# A nanobody against a nucleoside phosphorylase

The starting design was a 121-residue nanobody with no well-defined placement on its target, the pyrimidine/purine nucleoside phosphorylase from Nitrosomonadales. All structures here were computed, and every effect on binding is a prediction, not a measurement.

Target: MSQFDNVSVVKKANVFFDGKCVSHSVLFPDGTRKTVGVIMPGSQLTFNIDAPELMEITSGTCQVKIAGDTAAKTYTAGMQFNVAANSSFEIHAQDAVNYVCSFG

Starting nanobody: QVQLQESGGGLVQAGGSLRLSCAASGRTDGINLMGWYRQAPGKERELVATIDSDGDADYADSVRGRFTIARDNAKNTVYLQMNSLNPEDTAVYYCNADWFLATSYLGAYYWGQGTQVTVSS

This is the structural model for those sequences.
């Protein structure tokens, strides 16, 4: 589905890698949190993960290599991947990659 | 990782005041938005107040004018001053924090264990 209902959006953006990745925190009524973000075209980024996260790709095409995996995998809209706490993943965005990150 | 520890809860008579504290420890250099939620018996958890790293605060309508959130970035501590308390404020109060480092961390979201506030009539 394409939208969240009845949420608060934190107006100040989370800015990573000099603007190559930008997200907004979304606060749900039950206290859970997600972020909605975009990774700029051509970006090659490595993200370190403190708590377990689910990454859902909502638009665009990217290659993702999770630490410990032997090879990168291609992700497009509707695909998702989990990253364990205290792990990392590399992501190469072929175009503007939109995502939702769910914590824990 | 980050640990959050609430303190300052207790029993207070209606009309009274309490000040809650939430101290953050661990990798605190990534802490950004902090806040307080509360959960009364038989009810869902609800947002009470938030404050960002610049000191900009937001409040639920039910507490606006009575509660004040404040933040000491040097101590990585957020405070909730609760005045004019009434029995409807009785709840477990939870601290939370949004965490990320702009250079390398996608983000995380942490909760404290909670502190009980009980307001007697």
């Amino acid at each position: 589905m394409s939208q969240f209902d009845n949420v608060s959006v934190v107006k100040k953006a989370n800015v990573f890698f000099d603007g190559k990745c930008v997200s907004h925190s979304v606060l749900f009524p039950d206290g859970t949190r997600k972020t909605v973000g975009v990774i700029m075209p051509g970006s090659q980024l490595t993200f370190n993960i403190d708590a377990p996260e689910l990454m859902e790709i909502t638009s665009g095409t990217c290659q993702v290599k999770i630490a410990g995996d032997t090879a990168a995998k291609t992700y497009t809209a509707g695909m998702q991947f989990n990253v364990a706490a205290n792990s990392s993943f590399e992501i190469h965005a072929q175009d503007a990659v939109n995502y939702v990150c769910s914590f824990g | 990782q980050v640990q959050l520890q609430e303190s300052g809860g207790g029993l207070v008579q209606a009309g009274g005041s309490l000040r809650l504290s939430c101290a953050a420890s661990g990798r605190t250099d990534g802490i950004n938005l902090m806040g307080w939620y509360r959960q009364a018996p038989g009810k869902e958890r609800e947002l009470v107040a938030t404050i960002d790293s610049d000191g900009d605060a937001d409040y639920a309508d039910s507490v606006r004018g009575r509660f004040t959130i404040a933040r000491d970035n040097a101590k990585n501590t957020v405070y909730l001053q609760m005045n004019s308390l009434n029995p409807e404020d009785t709840a477990v109060y939870y601290c939370n924090a949004d965490w990320f480092l702009a250079t390398s961390y996608l983000g995380a979201y942490y909760w404290g264990q909670g502190t009980q506030v009980t307001v007697s009539s």

Each candidate was built from and compared with the template, the best design up to that point. Numbering runs sequentially along each chain, not by an antibody scheme. Residues are the nanobody's unless assigned to the target.

## Asp56 to His, Thr103 to Asp, Gly107 to Asn

Asp56 lay in CDR2 and the other two in CDR3, none with assignable contacts. Against the template, predicted binding was about equivalent. The candidate also lacked a reliable placement and was set aside.

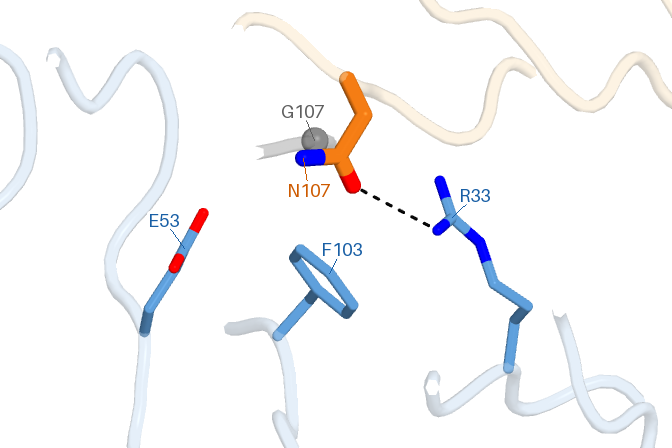
Gly107 to Asn with target Arg33, Glu53 and Phe103; close-ups show old side chains in gray, new ones in orange and target residues in blue. Only one of the repeated predictions is pictured each time, with dashes for its possible hydrogen bonds; the text follows the consensus of the predictions, so the two can differ.

## Asp98 to Thr, Tyr105 to Arg, Tyr110 to His

These CDR3 residues likewise had no known partners. Relative to the template, modeled binding deteriorated. The placement remained uncertain, so contacts offered no explanation.

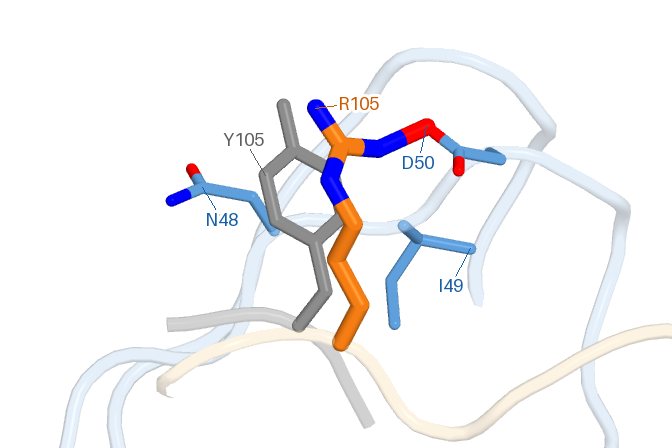
Tyr105 to Arg with target Asn48, Ile49 and Asp50.

## Arg27 to Asn, Thr103 to Val, Tyr105 to Ser

One replacement fell in CDR1 and two in CDR3, all at positions without established contacts. A binder carrying them was expected to lose affinity. Again no dependable binding mode emerged.

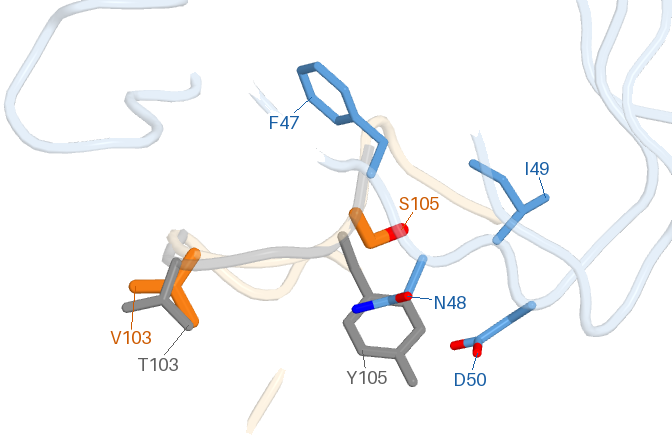
Tyr105 to Ser and Thr103 to Val with target Phe47, Asn48, Ile49 and Asp50.

## Ala108 to Ser

Ala108, in CDR3, had no defined partner. In silico, serine raised affinity, and the candidate became the template. The nanobody now had a defined placement, with Ser108 hydrogen-bonded to the backbone of target Ala51. The added hydroxyl may have helped fix the loop in position.

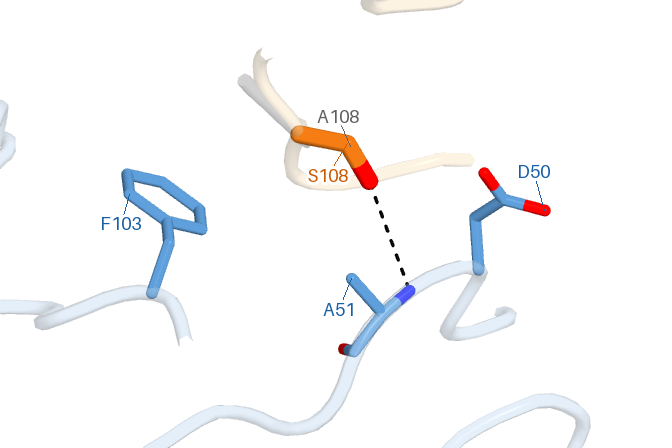
Ala108 to Ser with target Asp50, Ala51 and Phe103.

## Leu101 to Asn, Tyr105 to Gly, Leu106 to Arg

In CDR3, Leu101 grazed target Phe16, Tyr105 rested on target Asn48, and Leu106 lay against target Phe47, Glu53, Phe89 and Cys101. With these replacements, predicted affinity rose sharply, and all three were carried forward.

Asn101 still grazed target Phe16, while Gly105 brushed target Phe16, Phe17, Phe47 and Asn48. Arg106 packed against target Asn48 and formed a salt bridge with target Asp50. Elsewhere, Leu33, Asp98 and Phe100 gained contacts with target Val10, Ser25 and Val15, respectively. Two salt bridges to target Lys12 and a hydrogen bond to target Arg33 disappeared. Glycine's flexibility and arginine's charge may have let the loop reseat, but this candidate could not separate their contributions.

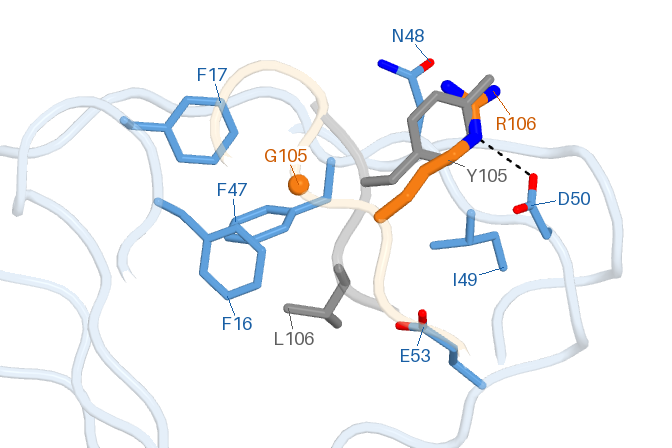
Leu106 to Arg and Tyr105 to Gly with target Phe16, Phe17, Phe47, Asn48, Asp50 and Glu53.

## Leu33 to Trp, Phe100 to Asn, Ser108 to Gln

Leu33 of CDR1 packed on target Val10. In CDR3, Phe100 covered target Asn14, Val15 and Phe16, while Ser108 now only skimmed target Arg33 and Asp50. Computed binding was much weaker than the template's, and the placement became uncertain. Loss of the phenyl ring or crowding by the larger side chains could have been responsible.

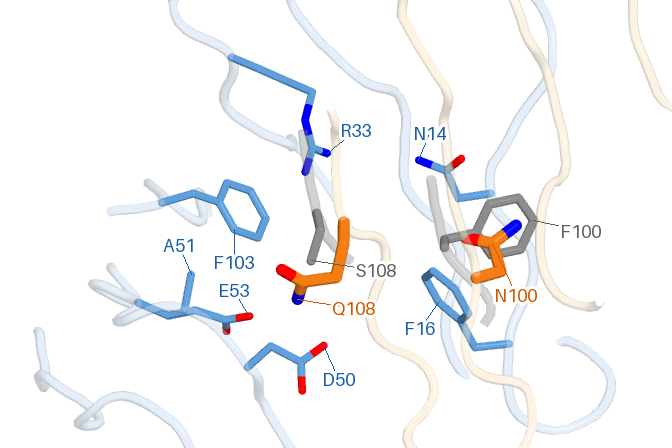
Phe100 to Asn and Ser108 to Gln with target Asn14, Phe16, Arg33 and Asp50.

## Phe100 to Gly

This replacement removed only the ring lying across the target strand from Asn14 to Phe16. Modeled binding deteriorated severely, and no reliable placement survived. The ring was probably an anchor, although glycine may also have loosened the loop.

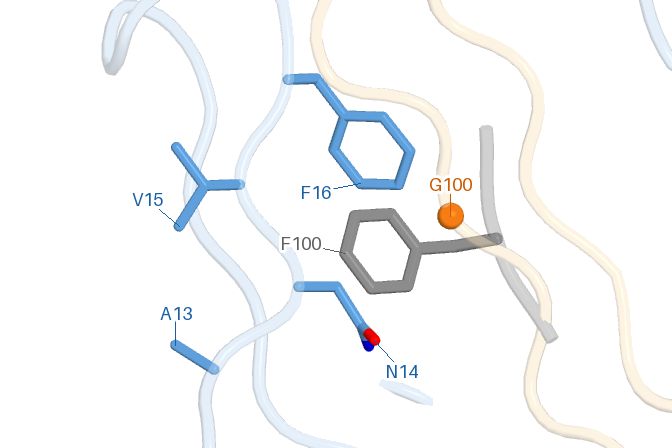
Phe100 to Gly with target Ala13, Asn14, Val15 and Phe16.

## Ser53 to Asn, Tyr109 to Gly, Tyr110 to Arg

Ser53 of CDR2 hydrogen-bonded to target Lys12. In CDR3, Tyr109 leaned on target Leu27 and Arg33, and Tyr110 just reached target Asp50. A binder with these replacements was expected to lose much of its affinity. It had no settled placement. Removing two aromatic rings was a plausible cause, though neither change was tested alone.

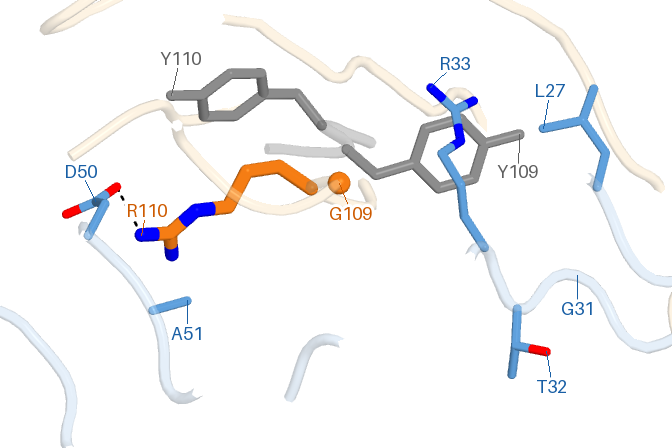
Tyr109 to Gly and Tyr110 to Arg with target Leu27, Arg33 and Asp50.

## Ala102 to Arg

Ala102 of CDR3 made a main-chain hydrogen bond with the backbone of target Phe17. In silico, arginine lowered affinity greatly. That bond persisted, Asp98 gained packing on target Arg33, and Arg106 gained a backbone bond with target Asn48, while Phe100 left target Val15. These shifts did not explain so large a decline; the long, charged side chain may simply have fitted poorly.

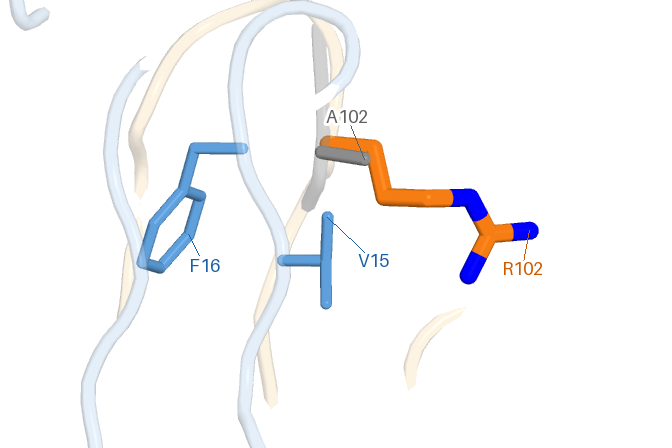
Ala102 to Arg with target Val15 and Phe16.

## Phe100 to Ile

Here the ring on target Asn14, Val15 and Phe16 gave way to a branched aliphatic group. With isoleucine, predicted affinity fell steeply. Ile100 still reached target Asn14 and Phe16 but not Val15. Tyr109 lost target Leu27, and Asp98 gained packing on target Arg33. Hydrophobicity alone seemed insufficient, suggesting that the broad, flat ring mattered.

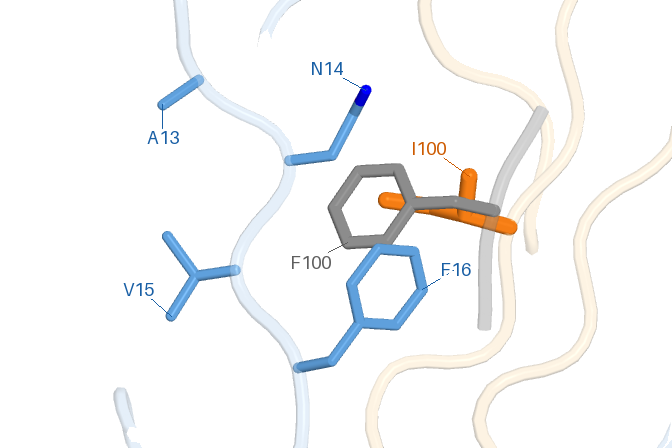
Phe100 to Ile with target Ala13, Asn14, Val15 and Phe16.

## Arg106 to Leu

Arg106 packed on target Asn48 and paired with target Asp50. Restoring leucine gave weaker predicted binding than the template. Leu106 lay against target Ile49 and Asp50, having lost both the salt bridge and the packing on Asn48. Arginine therefore appeared to have contributed to the earlier three-residue gain.

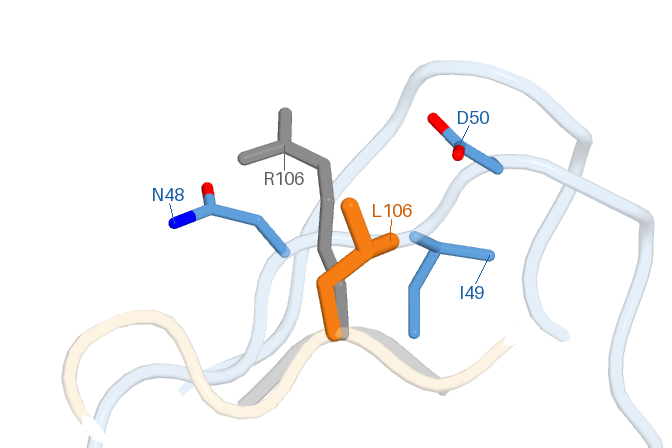
Arg106 to Leu with target Asn48, Ile49 and Asp50.

## Asn32 to Trp

Asn32 of CDR1 hydrogen-bonded to the backbone of target Lys12. Modeled binding deteriorated drastically on its replacement, and the placement was lost. A bulky indole probably could not reproduce the small amide's close approach to the backbone.

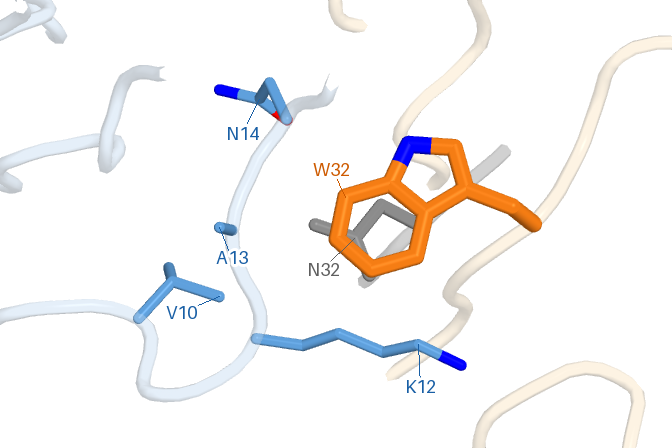
Asn32 to Trp with target Val10, Lys12, Ala13 and Asn14.

## Arg106 to Ile

This candidate again replaced the arginine that met target Asn48 and Asp50. Affinity was expected to hold roughly steady, and the template was retained. Ile106 packed on both residues without a salt bridge, so the charge seemed dispensable. Packing on target Asn48, shared by arginine and isoleucine but not leucine, better fitted the three results.

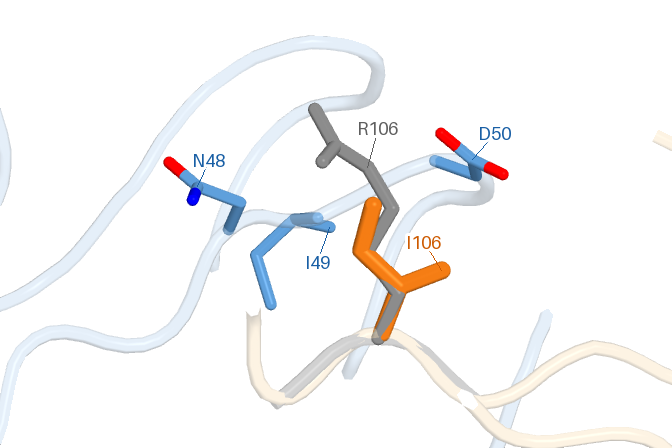
Arg106 to Ile with target Asn48, Ile49 and Asp50.

## Asp98 to Ala, Phe100 to Leu, Gly107 to Arg

Asp98 hydrogen-bonded to target Ser25 and formed a salt bridge with target Arg33. Phe100 covered target Asn14 to Phe16, and Gly107 lightly touched target Arg33, Glu53 and Phe103. In silico, the replacements lowered affinity.

The nanobody bound in a different orientation. Ala98 had no stable partner, Leu100 packed only on target Phe16, and Arg107 grazed that same residue. Losing the charge pair and the ring together may have undermined the former arrangement.

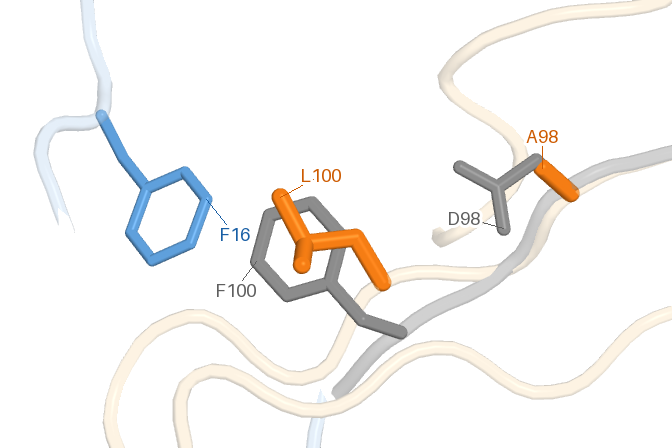
Phe100 to Leu and Asp98 to Ala with target Phe16, the old binder superimposed on the new pose.

## Asp98 to Glu, Asn101 to Gly, Gly105 to Ser

Asp98 engaged target Ser25 and Arg33, Asn101 grazed target Phe16, and Gly105 brushed target Phe16, Phe17, Phe47 and Asn48. With these replacements, predicted affinity fell markedly.

Glu98 kept both partners, Gly101 had no steady contact, and Ser105 skimmed target Phe16, Asn48 and Asp50. Ser104 gained contacts with target Phe17 and Asn48, and Asp52 paired with target Lys12. However, Ala102 lost its backbone bond to target Phe17, Arg106 its packing on target Asn48, and Phe100 its contact with target Val15. Conservative-looking changes had apparently reshaped the loop, with no single one identifiable as the cause.

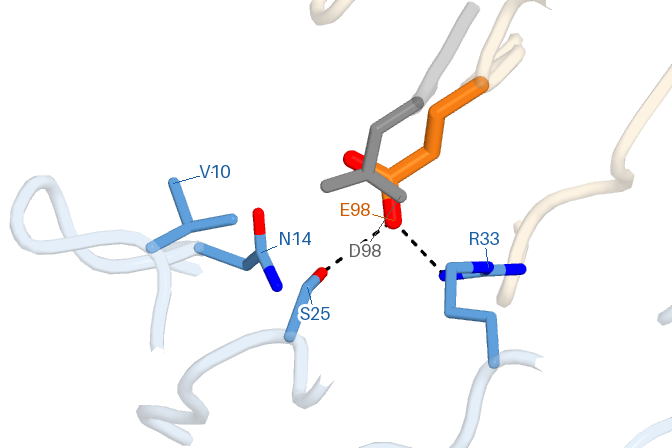
Asp98 to Glu with target Val10, Asn14, Ser25 and Arg33.

## Gly107 to Ile, Tyr109 to Phe

Gly107 made only glancing contact with target Arg33, Glu53 and Phe103, while Tyr109 packed on target Leu27 and Arg33. Against the template, computed binding was stronger, and both replacements were carried forward.

Ile107 packed on target Phe16 and Phe103, and Phe109 on target Arg33 and Phe103. Framework Tyr37 gained a hydrogen bond to target Arg33. Added nonpolar contact with the target's aromatic rings probably outweighed the lost contacts of Leu33, Asp98 and Phe100 with target Val10, Ser25 and Val15, respectively. The credit belonged to the pair.

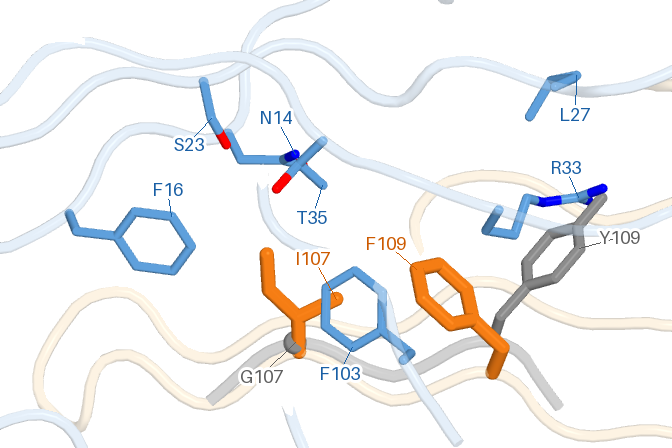
Gly107 to Ile and Tyr109 to Phe with target Phe16, Leu27, Arg33 and Phe103.

## Ala102 to Ser

Ala102 still bonded through its main chain to target Phe17. Modeled binding persisted essentially unchanged with serine, and the template kept alanine. The backbone bond remained. Given the result with arginine, small size seemed to matter more here than a hydroxyl.

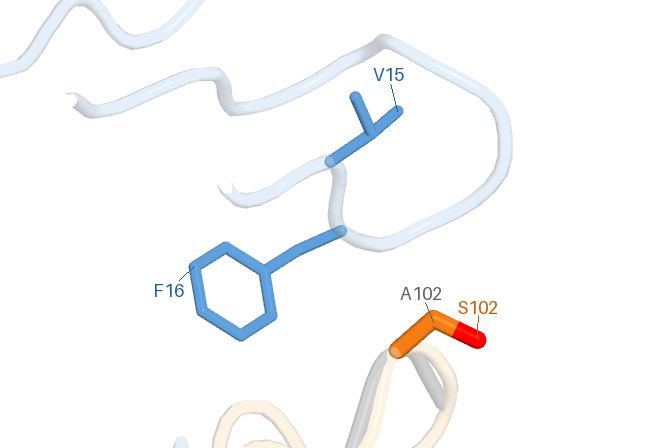
Ala102 to Ser with target Val15 and Phe16.

## Asp98 to Leu

Asp98 packed against target Arg33 and formed a salt bridge with it. A binder carrying leucine was expected to lose affinity. Leu98 only grazed target Asn14 and Ser25, and Ile107 lost its packing on target Phe16. Arg27 and Asp52 gained salt bridges with target Asp50 and Lys12, respectively, and Leu33 regained target Val10, but these apparently did not compensate. The carboxylate probably helped position CDR3.

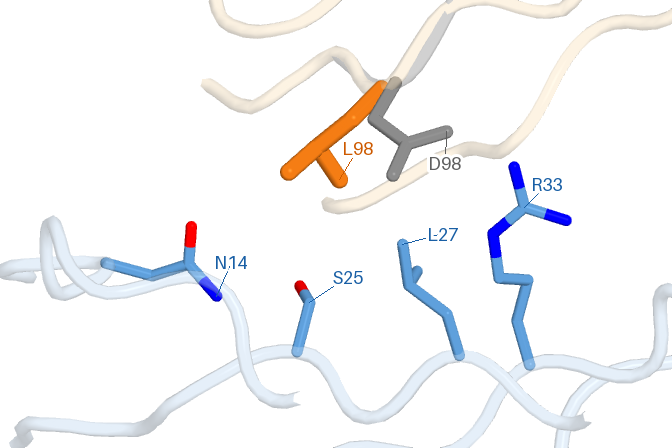
Asp98 to Leu with target Asn14, Ser25, Leu27 and Arg33.

## What the predictions favored

The best design carried six CDR3 replacements: Leu101 to Asn, Tyr105 to Gly, Leu106 to Arg, Gly107 to Ile, Ala108 to Ser and Tyr109 to Phe. Its interface was modeled with confidence, and its predicted binding far exceeded that of the start.

Final nanobody: QVQLQESGGGLVQAGGSLRLSCAASGRTDGINLMGWYRQAPGKERELVATIDSDGDADYADSVRGRFTIARDNAKNTVYLQMNSLNPEDTAVYYCNADWFNATSGRISFYWGQGTQVTVSS

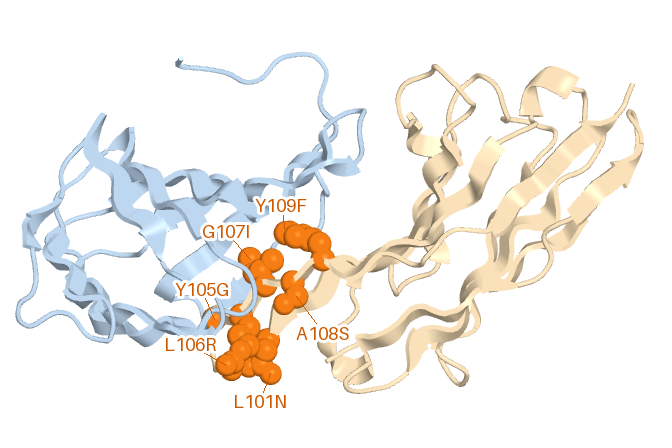
The final complex, with the target pale blue, the nanobody pale orange and side chains differing from the start as orange spheres.

The predictions favored a CDR3 that presented nonpolar surface to the target's phenylalanines: an aromatic ring at 100 against target Asn14 and Phe16, and the Ile107 and Phe109 pair against target Phe103. They also favored aspartate at 98 opposite target Arg33, arginine or isoleucine at 106 against target Asn48 and Asp50, and serine at 108, which finally hydrogen-bonded to target Asp50.

Backbone bonds from Ala102 to target Phe17 and from Ser104 to target Asn48 held the loop, with a small side chain preferred at 102. Outside CDR3, Ser53 and Asp54 engaged target Lys12, Leu33 met target Leu27, and framework Tyr37 and Trp111 rested on target Gly31.

The changes to avoid, by these predictions, were removing the ring at 100, placing bulk at 32 or 102, and putting leucine at 98 or 106. Extra salt bridges elsewhere were no substitute for a well-seated CDR3.